Recognition of the sulfur carrier protein ThiS by a nanobody

This site on ThiS, a sulfur carrier protein from Thermodesulfobacteriota, poses a problem of mixed chemistry. Its strands and loops set hydrophobic side chains among glutamates, arginines and exposed backbone, so a binder must cover nonpolar surface while compensating the polar groups that lose their water.

Target sequence: MQIIVNGREEVLEKSTDILAFLQSKKLEPDAVVVELNGLIIEKKRFSETLLNSRDQVEILRFVGGG

Starting nanobody: QLQLVESGGGLVQAGGSLRLSCTASGSSKYIGWFRQGPGKEREFVAVITVSSGSTYYVDSVKGRFTISRDNAKNTLYLQMNSLKSEDTAVYYCAAIERIDDEQYYYWGKGTRVTVSS

Folding the sequences together gives this model.
């Protein structure tokens, strides 16, 4: 299936929740804000939130200092 | 270019309230607040999506701080209630843009909040 991540298509070969997706990108759950289809998803809900075909995902990373 | 100007900082007693303002000269998809306490790295506080108004807060401020935006004035607010000494920091308004896989932050100059006991 295909999703949009930060404006770019990505192919997921299998059913993937937000937590597993972040792990595949080596992103720490505590260091990001995830917006799924316009709604920010709380960290505690990452593992129960499955990504679906054509989902639009925006990932904001917290970076100390600019 | 996007410019951000914060105001509203000051000295306040613990348990008190303060409202910060940030006026933006342009637009961004995400705008929010960060803070840097004494001897600490800058940390995330709250963010709001401009399109949907969806918000997110760091756990330490949930229930005490409220981020909001006045679209007509292009002004971001942070209402801070039940302030604690741990909230003492320079607060920065930030706009966040993404170009490809890179995030870029546009920072204001900061406004100092001091919470005394």
């Amino acid at each position: 299936m295909q999703i949009i991540v930060n404006g770019r298509e990505e192919v997921l070969e299998k059913s993937t929740d937000i937590l597993a997706f972040l792990q595949s990108k080596k992103l720490e759950p505590d260091a990001v804000v995830v917006e799924l289809n316009g709604l920010i998803i709380e960290k505690k809900r990452f593992s129960e939130t499955l990504l679906n075909s054509r989902d639009q995902v925006e990932i904001l990373r917290f970076v100390g200092g600019g | 270019q996007l410019q951000l100007v914060e105001s509203g900082g000051g000295l306040v007693q613990a348990g008190g309230s303060l409202r910060l303002s940030c006026t933006a000269s342009g637009s961004s998809k995400y705008i929010g607040w960060f803070r840097q306490g004494p001897g600490k790295e800058r940390e995330f506080v709250a963010v709001i999506t401009v399109s949907s108004g969806s918000t997110y807060y760091v756990d330490s401020v949930k229930g005490r701080f409220t981020i909001s935006r006045d679209n007509a004035k292009n002004t971001l607010y942070l209402q801070m209630n039940s302030l604690k000494s741990e909230d003492t920091a320079v607060y920065y308004c930030a706009a966040i843009e993404r170009i490809d896989d890179e995030q870029y932050y546009y920072w204001g100059k900061g406004t100092r909040v001091t919470v005394s006991s």

Nothing here has been assayed; every structure and every effect on binding is a model's prediction. Numbering is sequential along each chain and follows no antibody scheme. Residues belong to the binder unless marked as the target's. Each step modifies the reference, the best design so far.

1. Tryptophan goes in place of Tyr30 and aspartate in place of Thr49. The tyrosine hydrogen-bonds to target Glu35 and rests on target Leu60; the threonine meets target Ile40. If these edits were made, binding would probably be greatly improved, and the variant becomes the reference. Trp30 keeps the tyrosine's contacts and adds target Glu58, suggesting that the broader ring fits better. Asp49 lies against target Glu35 despite their like charges. Neither edit can be credited alone.

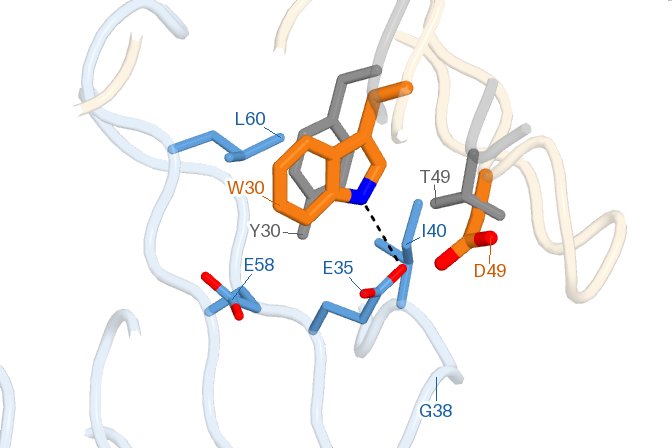
Tryptophan in place of Tyr30 and aspartate in place of Thr49, near target Glu35, Ile40 and Leu60, with old side chains gray, new ones orange and target residues blue. Only one of the repeated predictions is pictured each time, with dashes for its possible hydrogen bonds; the description keeps to bonds found in a majority of the models.

2. Isoleucine goes in place of Arg98, which touches target Asn6 and forms a salt bridge with target Glu58. For this binder, the edit is predicted to hinder binding, and the reference stands. Ile98 meets target Asn6 and Leu60, but this packing apparently cannot repay the lost charge pair.

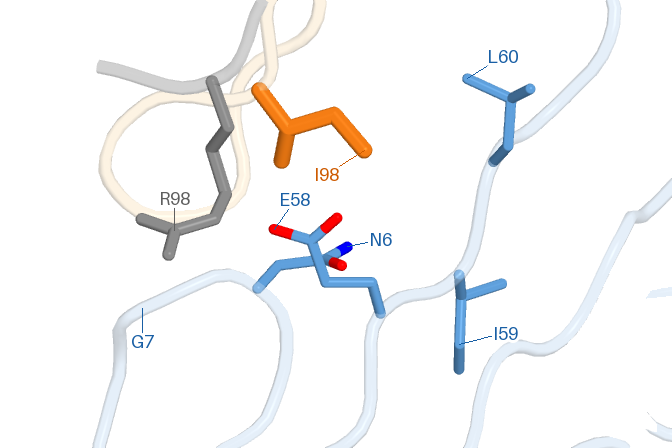
Isoleucine in place of Arg98, near target Asn6, Glu58 and Leu60.

3. Valine goes in place of Tyr56, which lies across target Val33, Ile40 and Glu42. The variant shows essentially unchanged binding in the model and is not kept. Valine retains the hydrophobic contacts and gives up target Glu42, which seems dispensable.

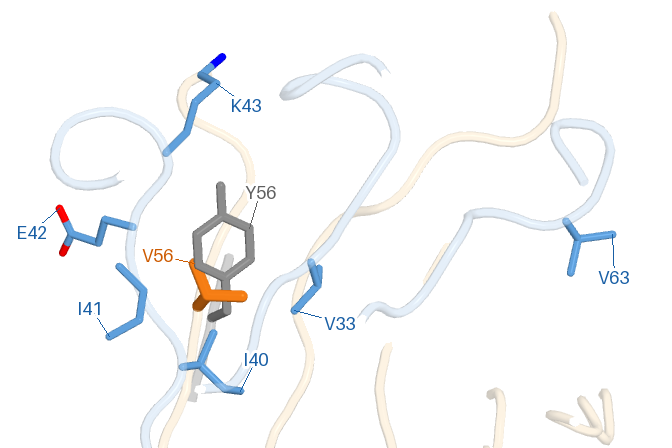
Valine in place of Tyr56, near target Val33, Ile40 and Glu42.

4. Tyrosine goes in place of Trp30, threonine in place of Asp49, and isoleucine in place of both Arg98 and Tyr104. The first three together cover target Asn6, Glu35, Glu58 and Leu60; Tyr104 has no lasting contact. With these edits, binding would probably be severely compromised, so the reference stays. Positions 30 and 98 both release target Glu58, and Asp101 loses its salt bridge with target Arg8. These losses plausibly outweigh new bonds from Lys29 and Asp101.

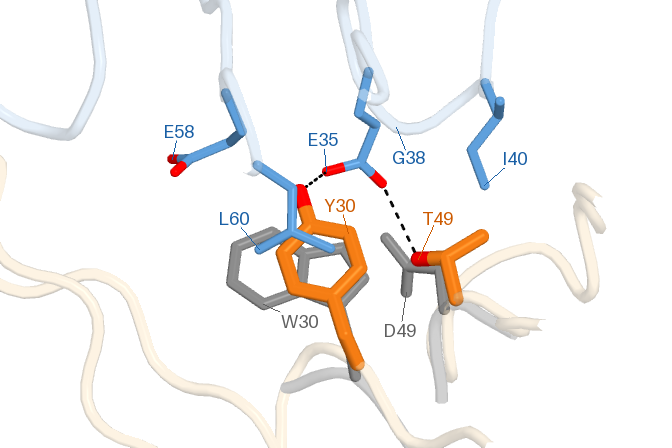
Tyrosine in place of Trp30 and threonine in place of Asp49, near target Glu35, Ile40 and Glu58.

5. Arginine goes in place of Asp49, which adjoins target Glu35, and isoleucine in place of Tyr105, which grazes target Arg61 and Phe62. The edits are predicted to hinder binding greatly and are dropped. Arg49 forms a salt bridge with target Glu35, while Trp30 loses its hydrogen bond to that residue. The new charge pair may disrupt a more useful arrangement, although Ile105 could also contribute.

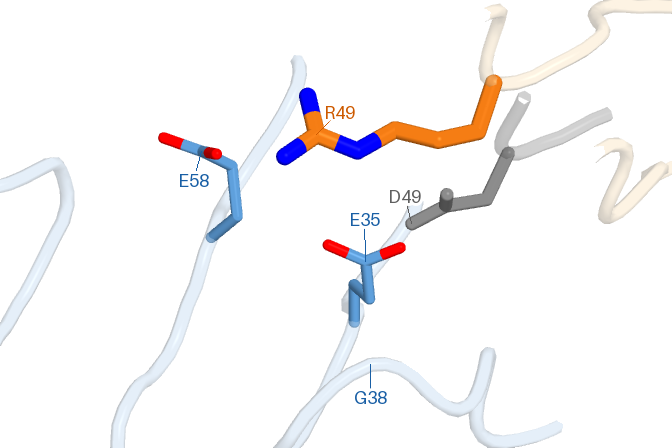
Arginine in place of Asp49, near target Glu35 and Glu58.

6. Glutamate goes in place of Tyr56, which covers target Val33, Ile40 and Glu42, and glutamine in place of Arg98, the partner of target Glu58. The variant shows reduced predicted binding and is set aside. Gln98 hydrogen-bonds to target Asn6 and Glu58, but the salt bridge disappears, as does the bond from Trp30 to target Glu35. A more negative binder may suit this glutamate-rich surface poorly.

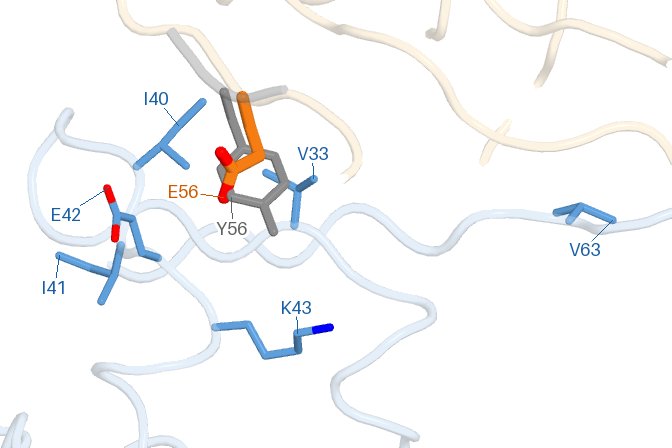
Glutamate in place of Tyr56, near target Val33, Ile40 and Glu42.

7. Tyrosine goes in place of Trp30, alanine in place of Val47, serine in place of Thr55 and asparagine in place of Arg98. Trp30 and Arg98 both engage target Glu58, while the other two skim target Ile40. Binding would probably be severely compromised, and the reference holds. The model cannot place this variant reliably, so contacts offer no explanation.

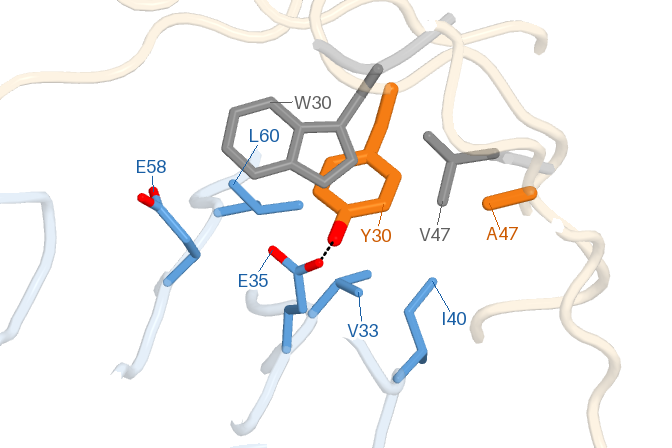
Tyrosine in place of Trp30 and alanine in place of Val47, with target Val33, Glu35 and Ile40.

8. Glycine goes in place of Tyr56, removing the ring that meets target Val33, Ile40 and Glu42. The edit is predicted to help binding and enters the reference. Gly56 only brushes target Ile40, but Val47 now settles against target Val33. Removing the side chain may permit a closer fit that shortening it to valine does not.

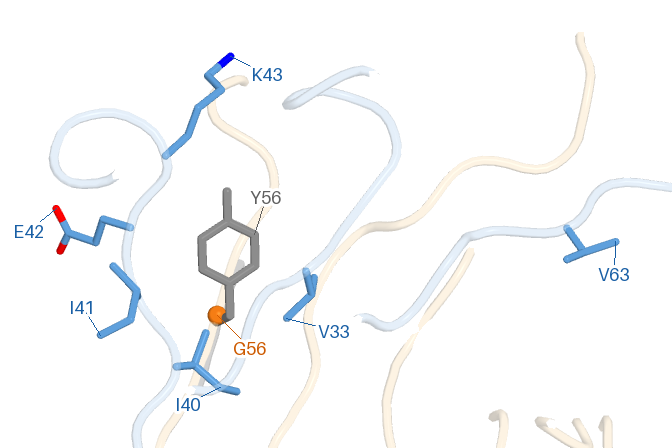
Glycine in place of Tyr56, near target Val33, Ile40 and Glu42.

9. Isoleucine goes in place of Asp49, whose carboxylate lies beside target Glu35. The variant shows reduced binding in the model, so aspartate stays. Ile49 touches target Glu35 and Ile40, while Ser54 stops packing against the latter. Relieving a like-charge contact should ordinarily help, and the contacts do not clearly explain this result.

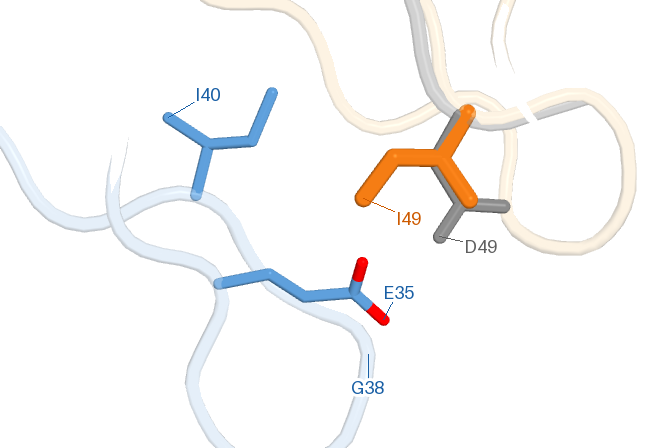
Isoleucine in place of Asp49, near target Glu35 and Ile40.

10. Lysine goes in place of Tyr105, which in this reference hydrogen-bonds to the backbone of target Arg61. If this edit were made, binding would probably be about the same, and it is not adopted. Lysine preserves the bond and reaches target Phe62, suggesting that the ring is unnecessary.

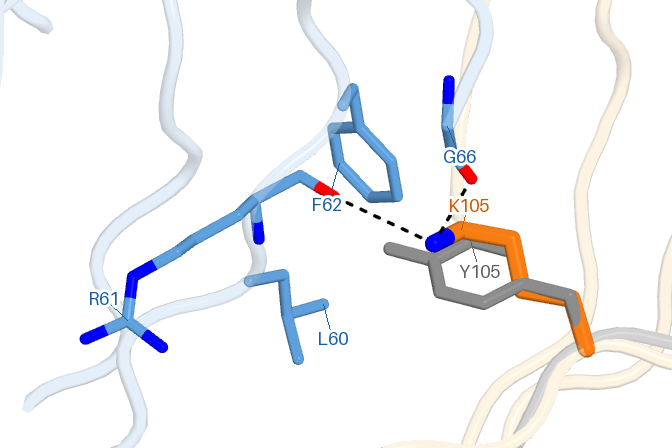
Lysine in place of Tyr105, near target Arg61 and Phe62.

11. Methionine goes in place of both Ile31 and Tyr105, serine in place of Thr55, and phenylalanine in place of Asp101. Asp101 pairs with target Arg8 and Tyr105 bonds to target Arg61; the others make little or no contact. Together the edits are predicted to help binding, and all enter the reference. Phe101 lies on target Gly7 and Arg8, and Arg98 gains hydrogen bonds to target Asn6 and the backbone of target Ile59. These gains may outweigh the bonds lost at 101 and 105, though no edit is isolated.

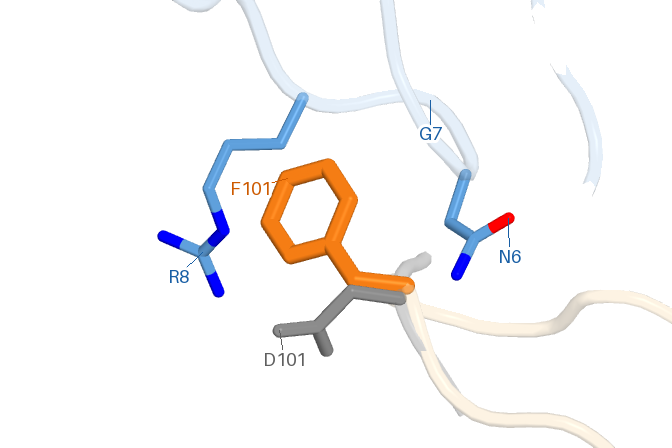
Phenylalanine in place of Asp101, near target Asn6, Gly7 and Arg8.

12. Tyrosine goes in place of Trp30, threonine in place of Ser55, isoleucine in place of Arg98 and aspartate in place of Phe101. Trp30 and Arg98 engage target Glu35 and Glu58, Phe101 covers target Gly7 and Arg8, and Ser55 scarcely reaches target Ile40. The variant shows reduced predicted binding and is discarded. Asp101 hydrogen-bonds to target Asn6, but probably cannot make up for the salt bridge and hydrogen bonds lost with Arg98.

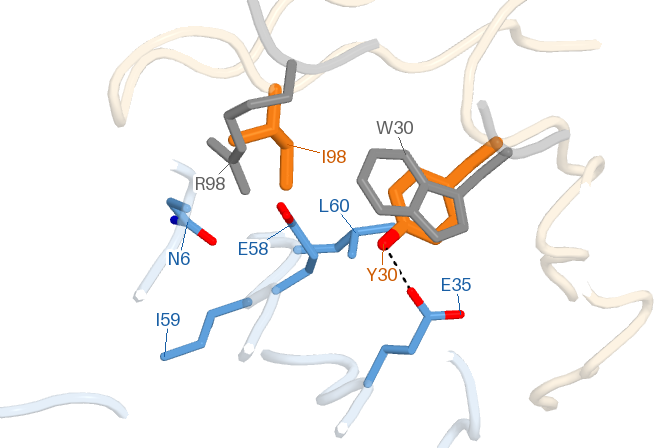
Isoleucine in place of Arg98 and tyrosine in place of Trp30, near target Asn6, Glu35 and Glu58.

13. Serine goes in place of Phe101, which covers target Gly7 and Arg8, and asparagine in place of Gln103, which touches target Leu60 and bonds to the backbone of target Arg61. Binding would probably be compromised, so the reference remains. Ser101 hydrogen-bonds to target Arg8 but leaves target Gly7; Asn103 misses the backbone, and Arg98 loses its hydrogen bonds. The smaller side chains may lack the necessary reach.

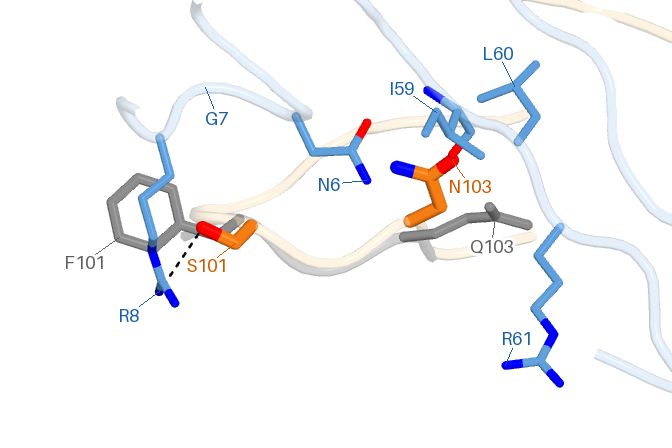
Asparagine in place of Gln103 and serine in place of Phe101, near target Arg8, Leu60 and Arg61.

14. Arginine goes in place of Ser55 and glutamate in place of Ile96; the old residues lightly touch target Ile40 and Leu60, respectively. The pair is predicted to hinder binding greatly and is not retained. Arg55 stays peripheral, whereas Glu96 presses on target Leu60 and Trp30 loses its bond to target Glu35. A carboxylate against hydrophobic surface is a plausible cause.

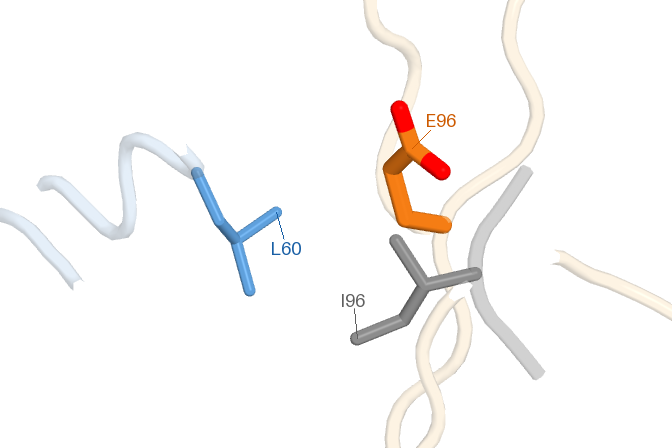
Glutamate in place of Ile96, near target Leu60.

15. Tyrosine goes in place of Trp30, which meets target Glu35, Glu58 and Leu60, and aspartate in place of Phe101, which meets target Gly7 and Arg8. The variant shows sharply reduced binding in the model, and the reference stands. Tyr30 keeps the hydrogen bond and Asp101 restores a salt bridge, but their packing against target Glu58 and Gly7 is lost. Broad aromatic contact appears valuable. Step 12 includes both edits with a milder loss, so their cost seems to depend on context.

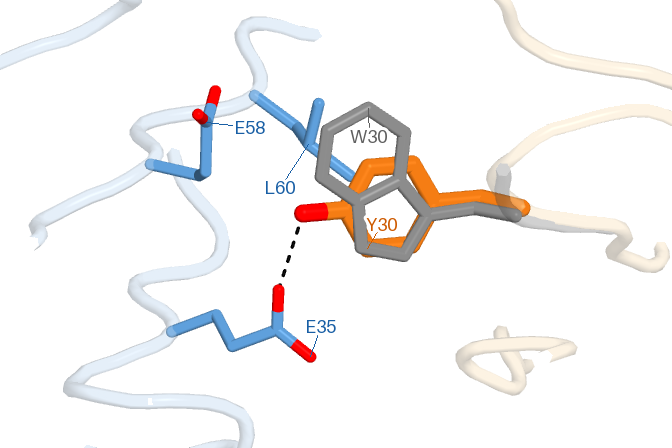
Tyrosine in place of Trp30, near target Glu35, Glu58 and Leu60.

16. Isoleucine goes in place of Val47, asparagine in place of Ser54, leucine in place of Ile96 and arginine in place of Phe101. The old residues' partners include, respectively, target Val33, Ile40, Leu60 (lightly) and Arg8. If these edits were made, binding would probably be severely compromised, and none is kept. Arg101 crowds the like-charged target Arg8, Arg98 loses its hydrogen bonds, and Asn54 bonds to the target backbone at Gly38 instead of Ile40. Repulsion is a likely contributor.

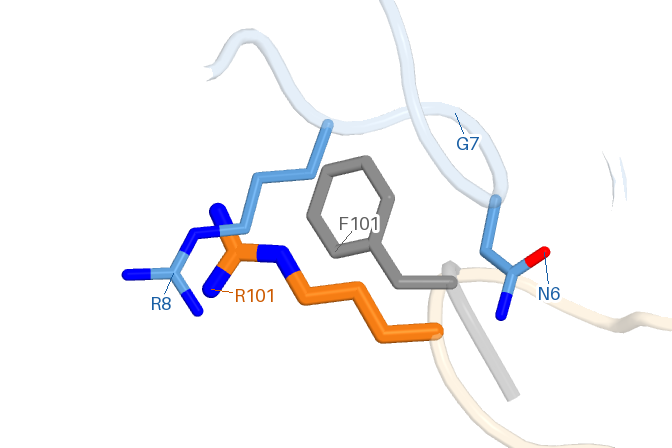
Arginine in place of Phe101, near target Gly7 and Arg8.

The best design is the reference from step 11, carrying Trp30, Met31, Asp49, Ser55, Gly56, Phe101 and Met105. Its interface is modelled with confidence, and its predicted binding is far better than that of the start.

Final sequence: QLQLVESGGGLVQAGGSLRLSCTASGSSKWMGWFRQGPGKEREFVAVIDVSSGSSGYVDSVKGRFTISRDNAKNTLYLQMNSLKSEDTAVYYCAAIERIDFEQYMYWGKGTRVTVSS

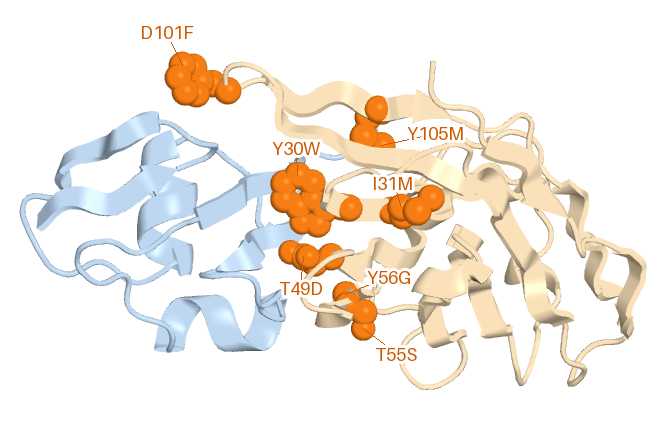
The final complex, with the target pale blue, the binder pale orange and side chains that differ from the start as orange spheres.

The predictions favor a large aromatic hydrogen-bond donor at binder position 30, spanning target Glu35, Glu58 and Leu60, and arginine at 98 to pair with target Glu58. They also favor phenylalanine at 101 over target Gly7 and Arg8, with Ser54 and Gln103 bonding to target backbone. Of these, only position 98 is tested alone. Glycine is preferred at 56 and aspartate at 49, despite its acidic neighbor, while 105 tolerates some variety. The predictions disfavor designs that remove the charge at 98, shrink the rings at 30 and 101, or put an acid against target Leu60 or a positive charge beside target Arg8.